# Nanobody design against a Chloroflexota response regulator receiver protein

Target sequence: MTNGKGGREVDRKRVILIGDRWETQMLAACALEGAGYDAITLFDKRRAVEAVKDIKPDLVLLDMDLPKLRSVQIVRSLRRDAATQNVPIIGIVSSGEEQAVAGRFNGLADVFPQPFDKRTLLRKVRKVLRDGRTERNGR

Starting nanobody (VHH): QVQLVESGGGLVQPRGSLRLSCAASGFTSVINSMSWYRQAPGKEREMVSTIHLRYNYENYSDSVKGRFTISRDNAKNTVYLHMNSLKPEDTAVYYCNALIPGQFPWGQGTQVTVSS

Here is the predicted structure of the unmutated complex.
Amino acid sequence: MTNGKGGREVDRKRVILIGDRWETQMLAACALEGAGYDAITLFDKRRAVEAVKDIKPDLVLLDMDLPKLRSVQIVRSLRRDAATQNVPIIGIVSSGEEQAVAGRFNGLADVFPQPFDKRTLLRKVRKVLRDGRTERNGR
Amino acid sequence: QVQLVESGGGLVQPRGSLRLSCAASGFTSVINSMSWYRQAPGKEREMVSTIHLRYNYENYSDSVKGRFTISRDNAKNTVYLHMNSLKPEDTAVYYCNALIPGQFPWGQGTQVTVSS
Repeated sequence: MTNGKGGREVDRKRVILIGDRWETQMLAACALEGAGYDAITLFDKRRAVEAVKDIKPDLVLLDMDLPKLRSVQIVRSLRRDAATQNVPIIGIVSSGEEQAVAGRFNGLADVFPQPFDKRTLLRKVRKVLRDGRTERNGR
Repeated sequence: QVQLVESGGGLVQPRGSLRLSCAASGFTSVINSMSWYRQAPGKEREMVSTIHLRYNYENYSDSVKGRFTISRDNAKNTVYLHMNSLKPEDTAVYYCNALIPGQFPWGQGTQVTVSS
């Protein structure tokens, strides 16, 4: 394997961002792209399960900021389908709801609040992607 | 220096159609996505449509869904907004925007006016 020589491209980790708060999602995507991730935004949660199956991302950032049940349904649907059951999901929540959401939703790798800063976002993303690679015996 | 130039705005009657163009130049990084936003007088700028240029994944705001279509011409580094069934509430300055690693440049805008 040559170190970037010979025209080979380095595969970037794919992160899909799902939520209807478009400005926050685009700013997060900009930060992720700047850090070397391949960021894809989806504003229509109704298309979330189909999009995750089609894109096959390494990570899902899901906007949980709502009393609505759609985000719960998305997580459950992804976990029932063999094609998507192992994709890590980070939930984006309202500040102060981190423990309540983390304790109530099975299938989330992490949660973090909004508003958030770029550094916090990138730290959480890196941690989740690293932990997914090292599932064996906690190295 | 990245530049985005919008064109195709104008005055149109209700239920009419327009096609906006946004030409991108001066970029050295791969453009992730291109988007259309609009701003009506006295209102906040709002998203209209986005297209992810690698996967061709399209997004539309609820207010334009079914009436507007975003498309692209990679050979010309240009995206289009095909606007049909125009309404007076679509009157705004329309801005093109590109998502580039670490940058979020804007065009200068093109005016769309739908007569009432």

The site on the receiver protein centres on a strand, D38 to L42. On one side lies a helix carrying target W22, M26, A29, C30 and E33, and after the strand comes a loop carrying F43, D44, R46 and R47. The binder starts with CDR2 along the strand, CDR3 on the helix and framework residues against target W22 and F43.

Nothing here has been assayed: the structures and the effects on binding are all computed. Numbering is sequential along each chain and follows no antibody scheme. Substitutions are always in the binder, and each trial starts from the baseline, the best design so far.

Trial 1. Y57D replaces a CDR2 tyrosine that rests against target L42, R47 and A51 and hydrogen-bonds to R47. The predicted consequence is that binding worsens. D57 forms a salt bridge with target R47, which apparently does not make up for the lost nonpolar contact.

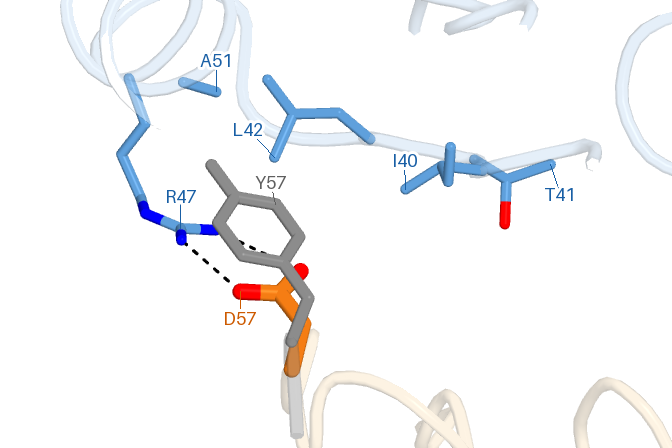
Y57D, with the old side chain in gray, the new one in orange and target I40, T41, L42, R47 and A51 in blue. These views use one predicted model apiece and draw its polar contacts as dashes; some don't hold up in repeat predictions, and the text doesn't count them.

Trial 2. Y57K puts a positive charge in place of the same tyrosine, beside target L42, R47 and A51. Applied to the baseline, it strongly disfavors predicted binding. K57 pairs with target D54 and touches I55, but the tyrosine's contacts are gone. Both charges fare poorly, suggesting that this partly hydrophobic patch prefers an uncharged side chain.

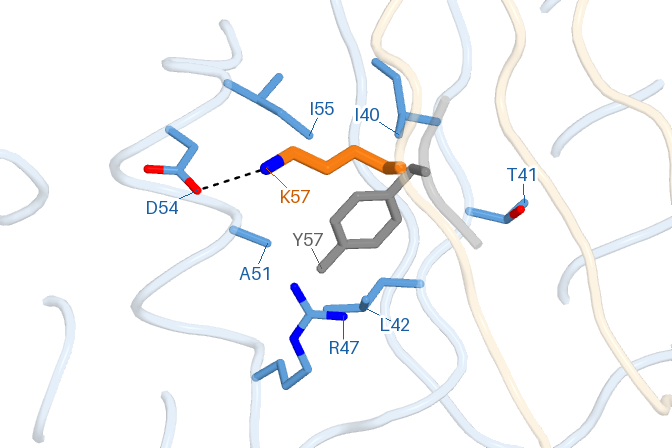
Y57K among target L42, R47, A51, D54 and I55.

Trial 3. S35A/T50P/R54F changes two residues that graze target M26 and F43, respectively, and an arginine salt-bridged to target D38. Against the baseline, the variant ranks far lower for predicted binding. A35 has no steady contact, P50 meets target W22 and F43, and F54 lies against target G7 and R8. The pose shifts, and binder H52 loses its bond to the strand. The missing salt bridge or a proline-distorted binder strand could each be responsible.

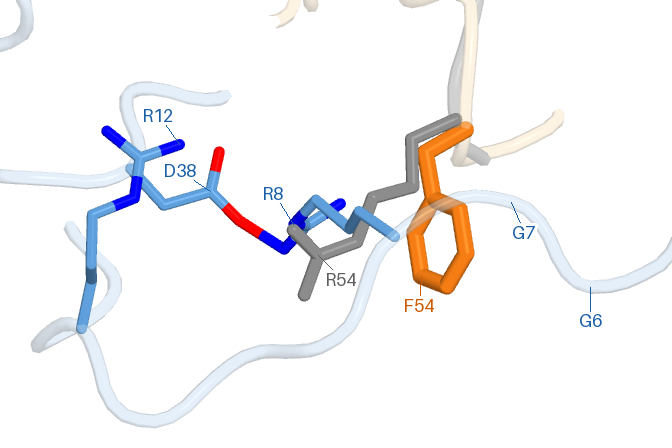
R54F with target G7, R8, R12 and D38.

Trial 4. S33E lengthens a CDR1 serine that only brushes target M26. The computed verdict is a probable improvement, and the variant becomes the baseline. Binder E33 lies against target T41 and hydrogen-bonds to it, so the longer side chain seems to add an anchor on the strand. Binder R45 also takes over from M47 against target W22, while binder N32 loses its bond to the target A39 backbone.

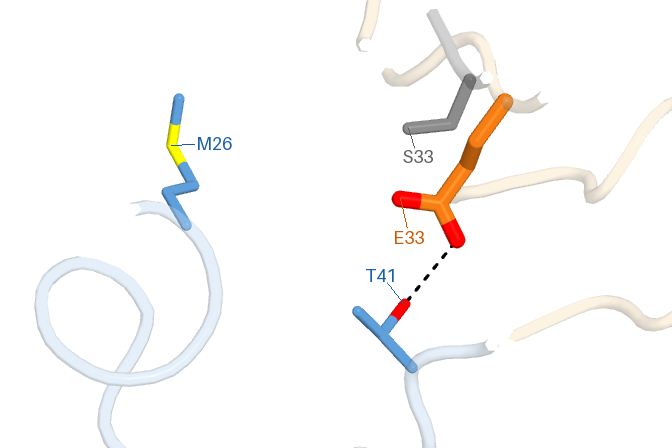
S33E with target M26 and T41.

Trial 5. N97R alters a CDR3 residue in marginal contact with target M26. As a result, modelled binding weakens. R97 finds no steady partner, and binder R45 lets go of target W22. The large cation may disturb its neighbours while adding nothing of its own.

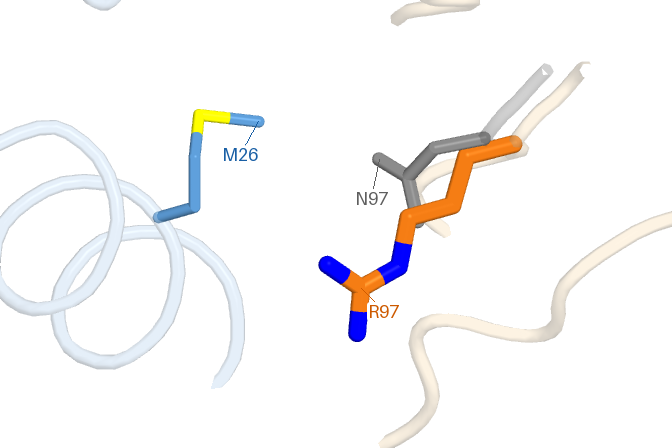
N97R with target M26.

Trial 6. F104P removes a CDR3 ring that covers target M26, L27 and C30. On the baseline, this is predicted to disfavor binding heavily. P104 only skims target C30, and binder Y57 loses its contacts with target I40 and L42 and its bond to R47. Proline is probably too small to cover the helix patch, and it may also reshape the loop.

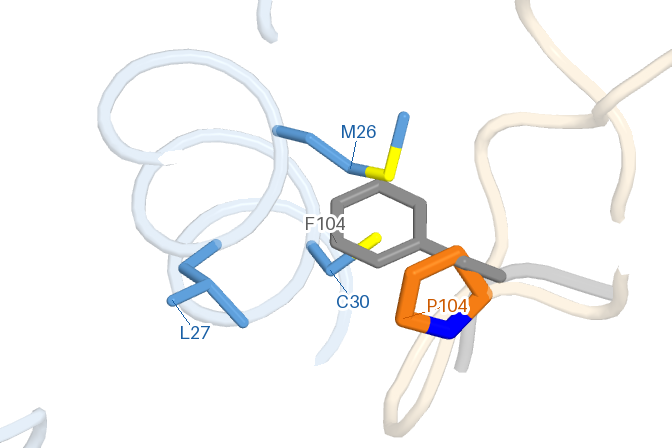
F104P with target M26, L27 and C30.

Trial 7. T28S trims a CDR1 threonine that scarcely reaches target N3. The variant ranks about level with the baseline for predicted binding and is not kept. S28 has no steady contact, consistent with a position outside the working interface.

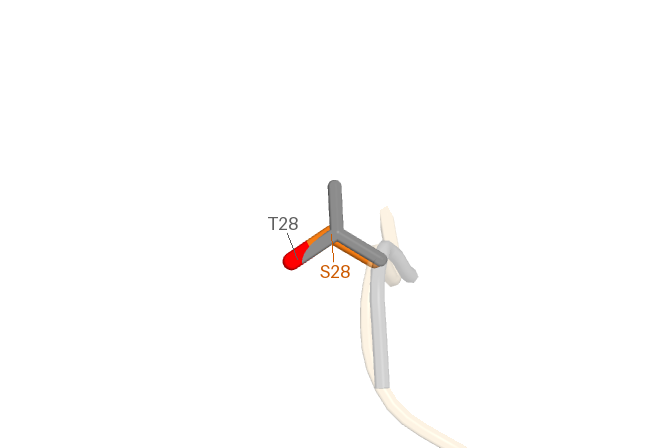
T28S, with no target residue close enough to draw.

Trial 8. E33H/R54H/F104L changes the binder's partners for target T41, for D38 and for the M26, L27 and C30 patch, respectively. The prediction is a large impairment. H33 only grazes the strand, H54 has no steady contact, and L104 retains just target C30. Three interactions diminish together, so the cost cannot be assigned to any one.

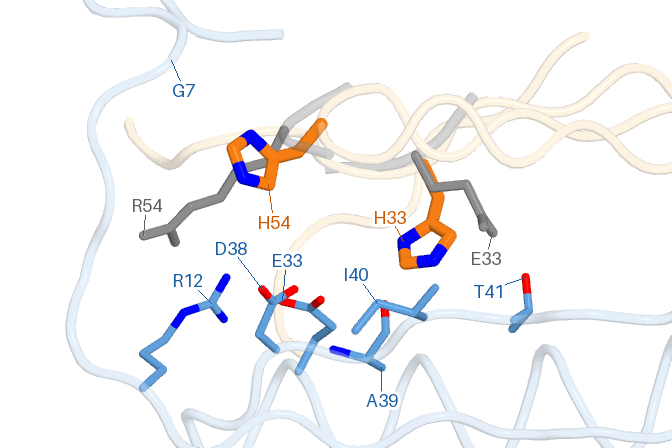
E33H and R54H with target R12, D38, A39, I40 and T41.

Trial 9. L53F/Y57N/P101Y replaces a leucine on target M1, the tyrosine now spanning target I40, L42, R47, A51 and I55, and a proline on target E33. The computed consequence is much weaker binding. F53 loses contact and Y101 makes only glancing ones. N57 keeps target I40 and bonds to the T41 backbone. Reduced packing across these positions is a plausible cause.

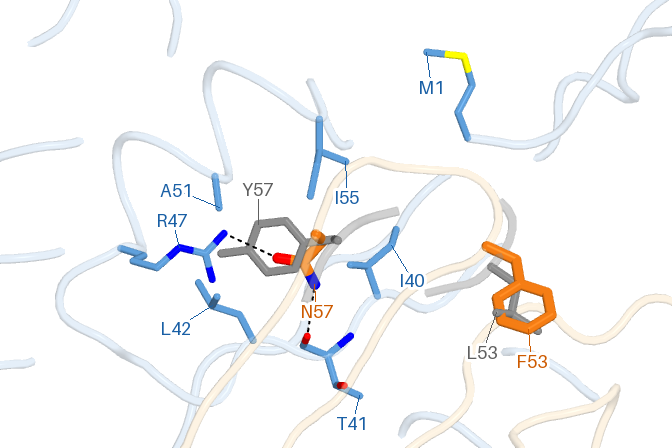
Y57N and L53F with target M1, I40, T41, L42, R47 and I55.

Trial 10. I31Y/N59I/L99Q changes an isoleucine on target M1, an asparagine bonded to the backbone of target T41 and F43, and a leucine on target A29, C30 and E33. Applied to the baseline, the set sharply disfavors predicted binding. The variant cannot be placed reliably on the target, so its contacts are unknown. Isoleucine cannot make asparagine's side-chain hydrogen bonds, and glutamine is more polar than leucine; either might matter.

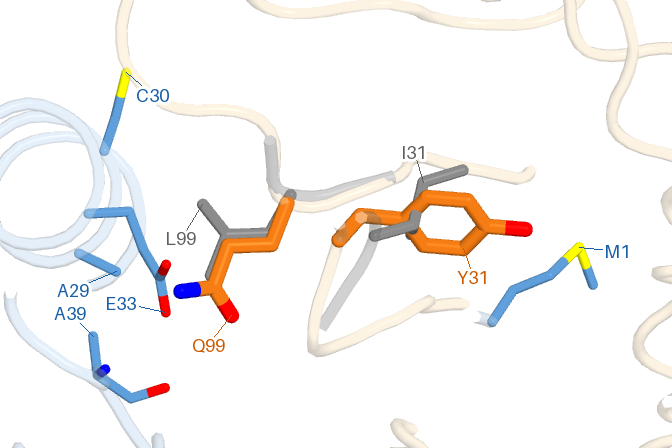
L99Q and I31Y, laid onto the earlier design's pose, with target M1, A29, C30, E33 and A39.

Trial 11. H52N swaps out a CDR2 histidine that bonds to the target A39 backbone and leans on I40. The variant ranks above the baseline for predicted binding and replaces it. N52 keeps the backbone bond without touching target I40, and binder N59 gains a further bond to target T41, although binder Y57 loses its bond to target R47. The smaller amide may let CDR2 settle better along the strand.

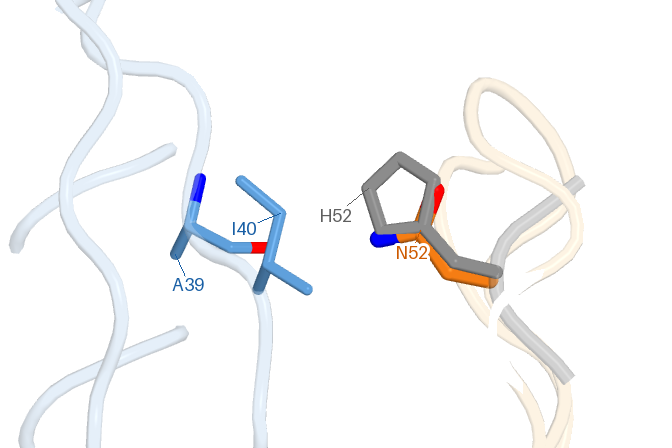
H52N with target A39 and I40.

Trial 12. N52I/N59K/I100V replaces both asparagines that bond to the target backbone at A39, T41 and F43, plus an isoleucine just within reach of target C30. A severe impairment is expected, and no dependable binding pose emerges. Loss of the backbone bonds is a likely reason. As in trial 10, N59 is removed, though neither trial isolates it.

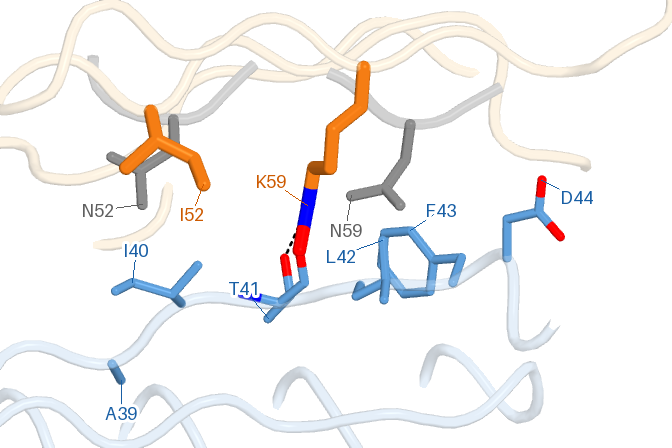
N59K and N52I with target A39 through D44.

Trial 13. E58I alters a CDR2 glutamate in slight contact with target R47. Predicted binding holds, and the baseline stays. I58 touches that arginine just as lightly, which suggests that the charge contributes little.

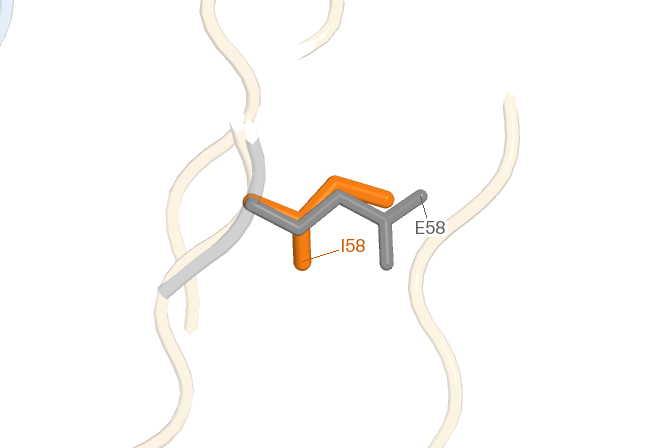
E58I, with no target residue near enough to show.

Trial 14. E58S puts a small polar residue at the same position on the fringe of target R47. It is computed to be about binding-neutral and is not carried forward. S58 remains peripheral, while binder Y57 regains its bond to target R47. Acidic, hydrophobic and small side chains all seem acceptable here.

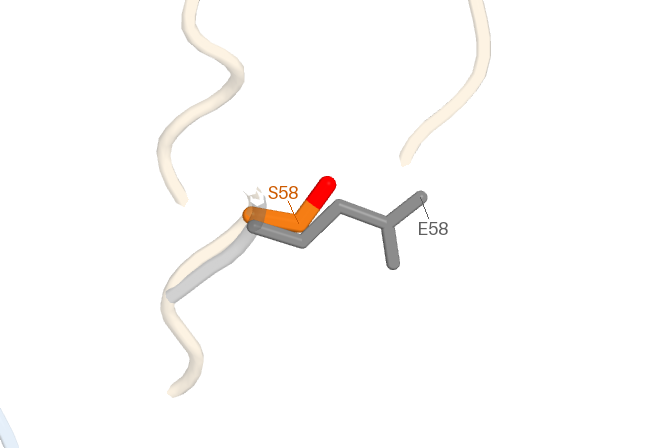
E58S, with no target residue within drawing distance.

Trial 15. V30S/E33Q/Y57V changes a valine with no steady contact, the glutamate bonded to target T41, and the tyrosine on target I40, A51 and I55. The variant ranks roughly equal for predicted binding, so the baseline stands. Q33 keeps the bond to target T41, V57 keeps I40, and binder N32 and Y55 gain hydrogen bonds. Binder position 33 may need hydrogen bonding more than charge, and position 57 may not need a ring.

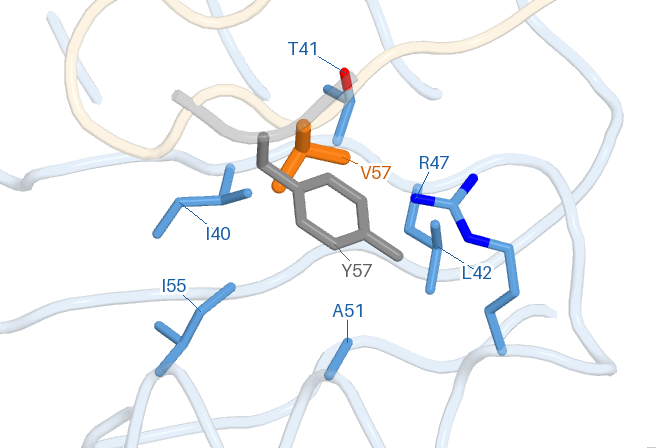
Y57V with target I40, L42, R47, A51 and I55.

Trial 16. N32R/R54K/Y57V replaces an asparagine bonded to target E33, the arginine paired with target D38 but close to R12, and the tyrosine on target I40, A51 and I55. The prediction is a probable improvement, and all three enter the baseline. R32 forms a salt bridge with target E33, though it sits near R12. K54 keeps the bridge to target D38 without crowding R12, and V57 rests on target I40 and I55. Since Y57V also appears in the neutral trial 15, better charge pairing may explain the gain, but no substitution is isolated.

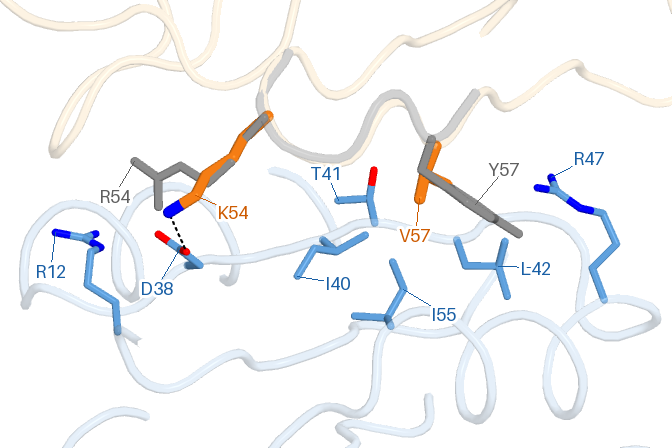
Y57V and R54K with target R12, D38, I40 and I55.

Trial 17. T50Y/V57L/N59D changes a threonine that skims target T41 and F43, the valine on target I40 and I55, and the asparagine bonded to the target T41 and F43 backbone. Modelled binding worsens greatly. Y50 packs and bonds along the strand, but L57 makes only light contact and binder N52 loses its bond to target A39. D59 bonds to the target F43 and D44 backbone and pairs with R47, while lying near the like charge of D44. That repulsion, or displacement of CDR2 by bulkier residues, may outweigh the new contacts.

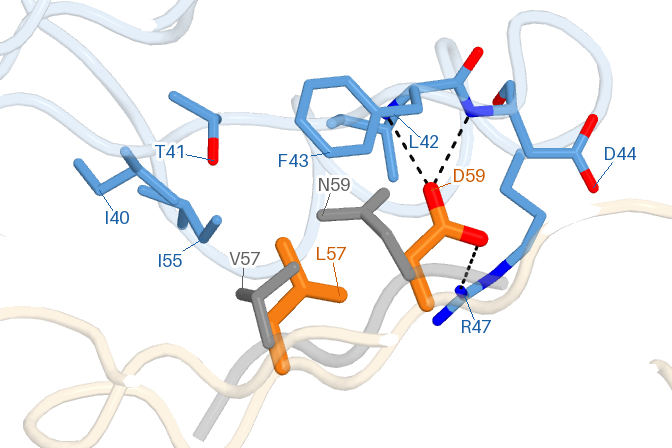
N59D and V57L with target I40, T41, F43, D44, R47 and I55.

Trial 18. R32K exchanges the arginine salt-bridged to target E33 for another cation. Applied to the baseline, it is about neutral for predicted binding and is not kept. K32 still lies against target E33 and near R12, but without the salt bridge, so that bridge appears dispensable.

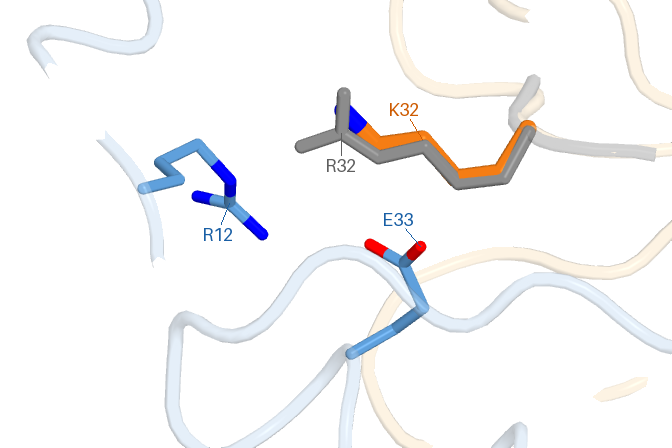
R32K with target R12 and E33.

The best design comes from trial 16. It carries N32R/S33E/H52N/R54K/Y57V, ranks far above the start for predicted binding and has a confidently modelled interface.

Final sequence: QVQLVESGGGLVQPRGSLRLSCAASGFTSVIREMSWYRQAPGKEREMVSTINLKYNVENYSDSVKGRFTISRDNAKNTVYLHMNSLKPEDTAVYYCNALIPGQFPWGQGTQVTVSS

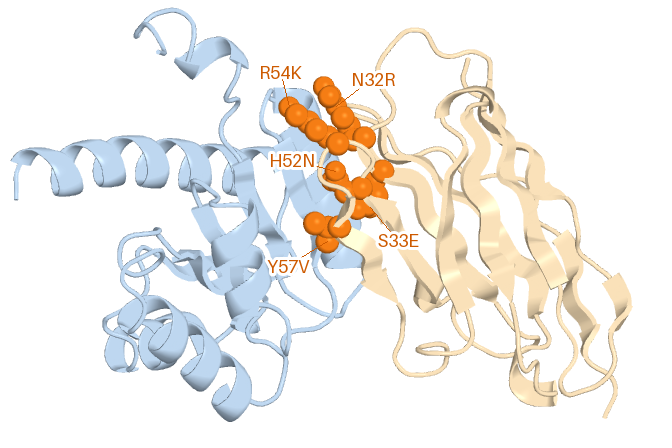
The whole final complex, with the target in pale blue, the binder in pale orange and side chains that differ from the start as orange spheres.

Along the target strand, the predictions favor hydrogen-bonding side chains: asparagines at binder 52 and 59 for the backbone of target A39, T41 and F43, and glutamate, or perhaps glutamine, at binder 33 for target T41. Beside these they favor a cation at binder 54 for target D38, and valine or tyrosine at binder 57 over target I40 and I55. Arginine and lysine serve about equally at binder 32, facing target E33.

On the helix, the favored design supplies hydrophobic cover, with binder L99 on target A29 and C30 and binder F104 on target M26 and C30. Binder Y37, R45 and W106 surround target W22, and binder Y55 engages target D38 and I40, although these positions are untested. Binder 28 and 58 tolerate the changes tried.

The predictions argue against a charge at binder 57, arginine at 97 and proline at 104. Combinations that replace binder N59 or put proline or tyrosine at 50 also fare badly, though the individual causes are unresolved. An added salt bridge or hydrogen bond is not expected to help when it comes at the cost of the fit along the strand and helix.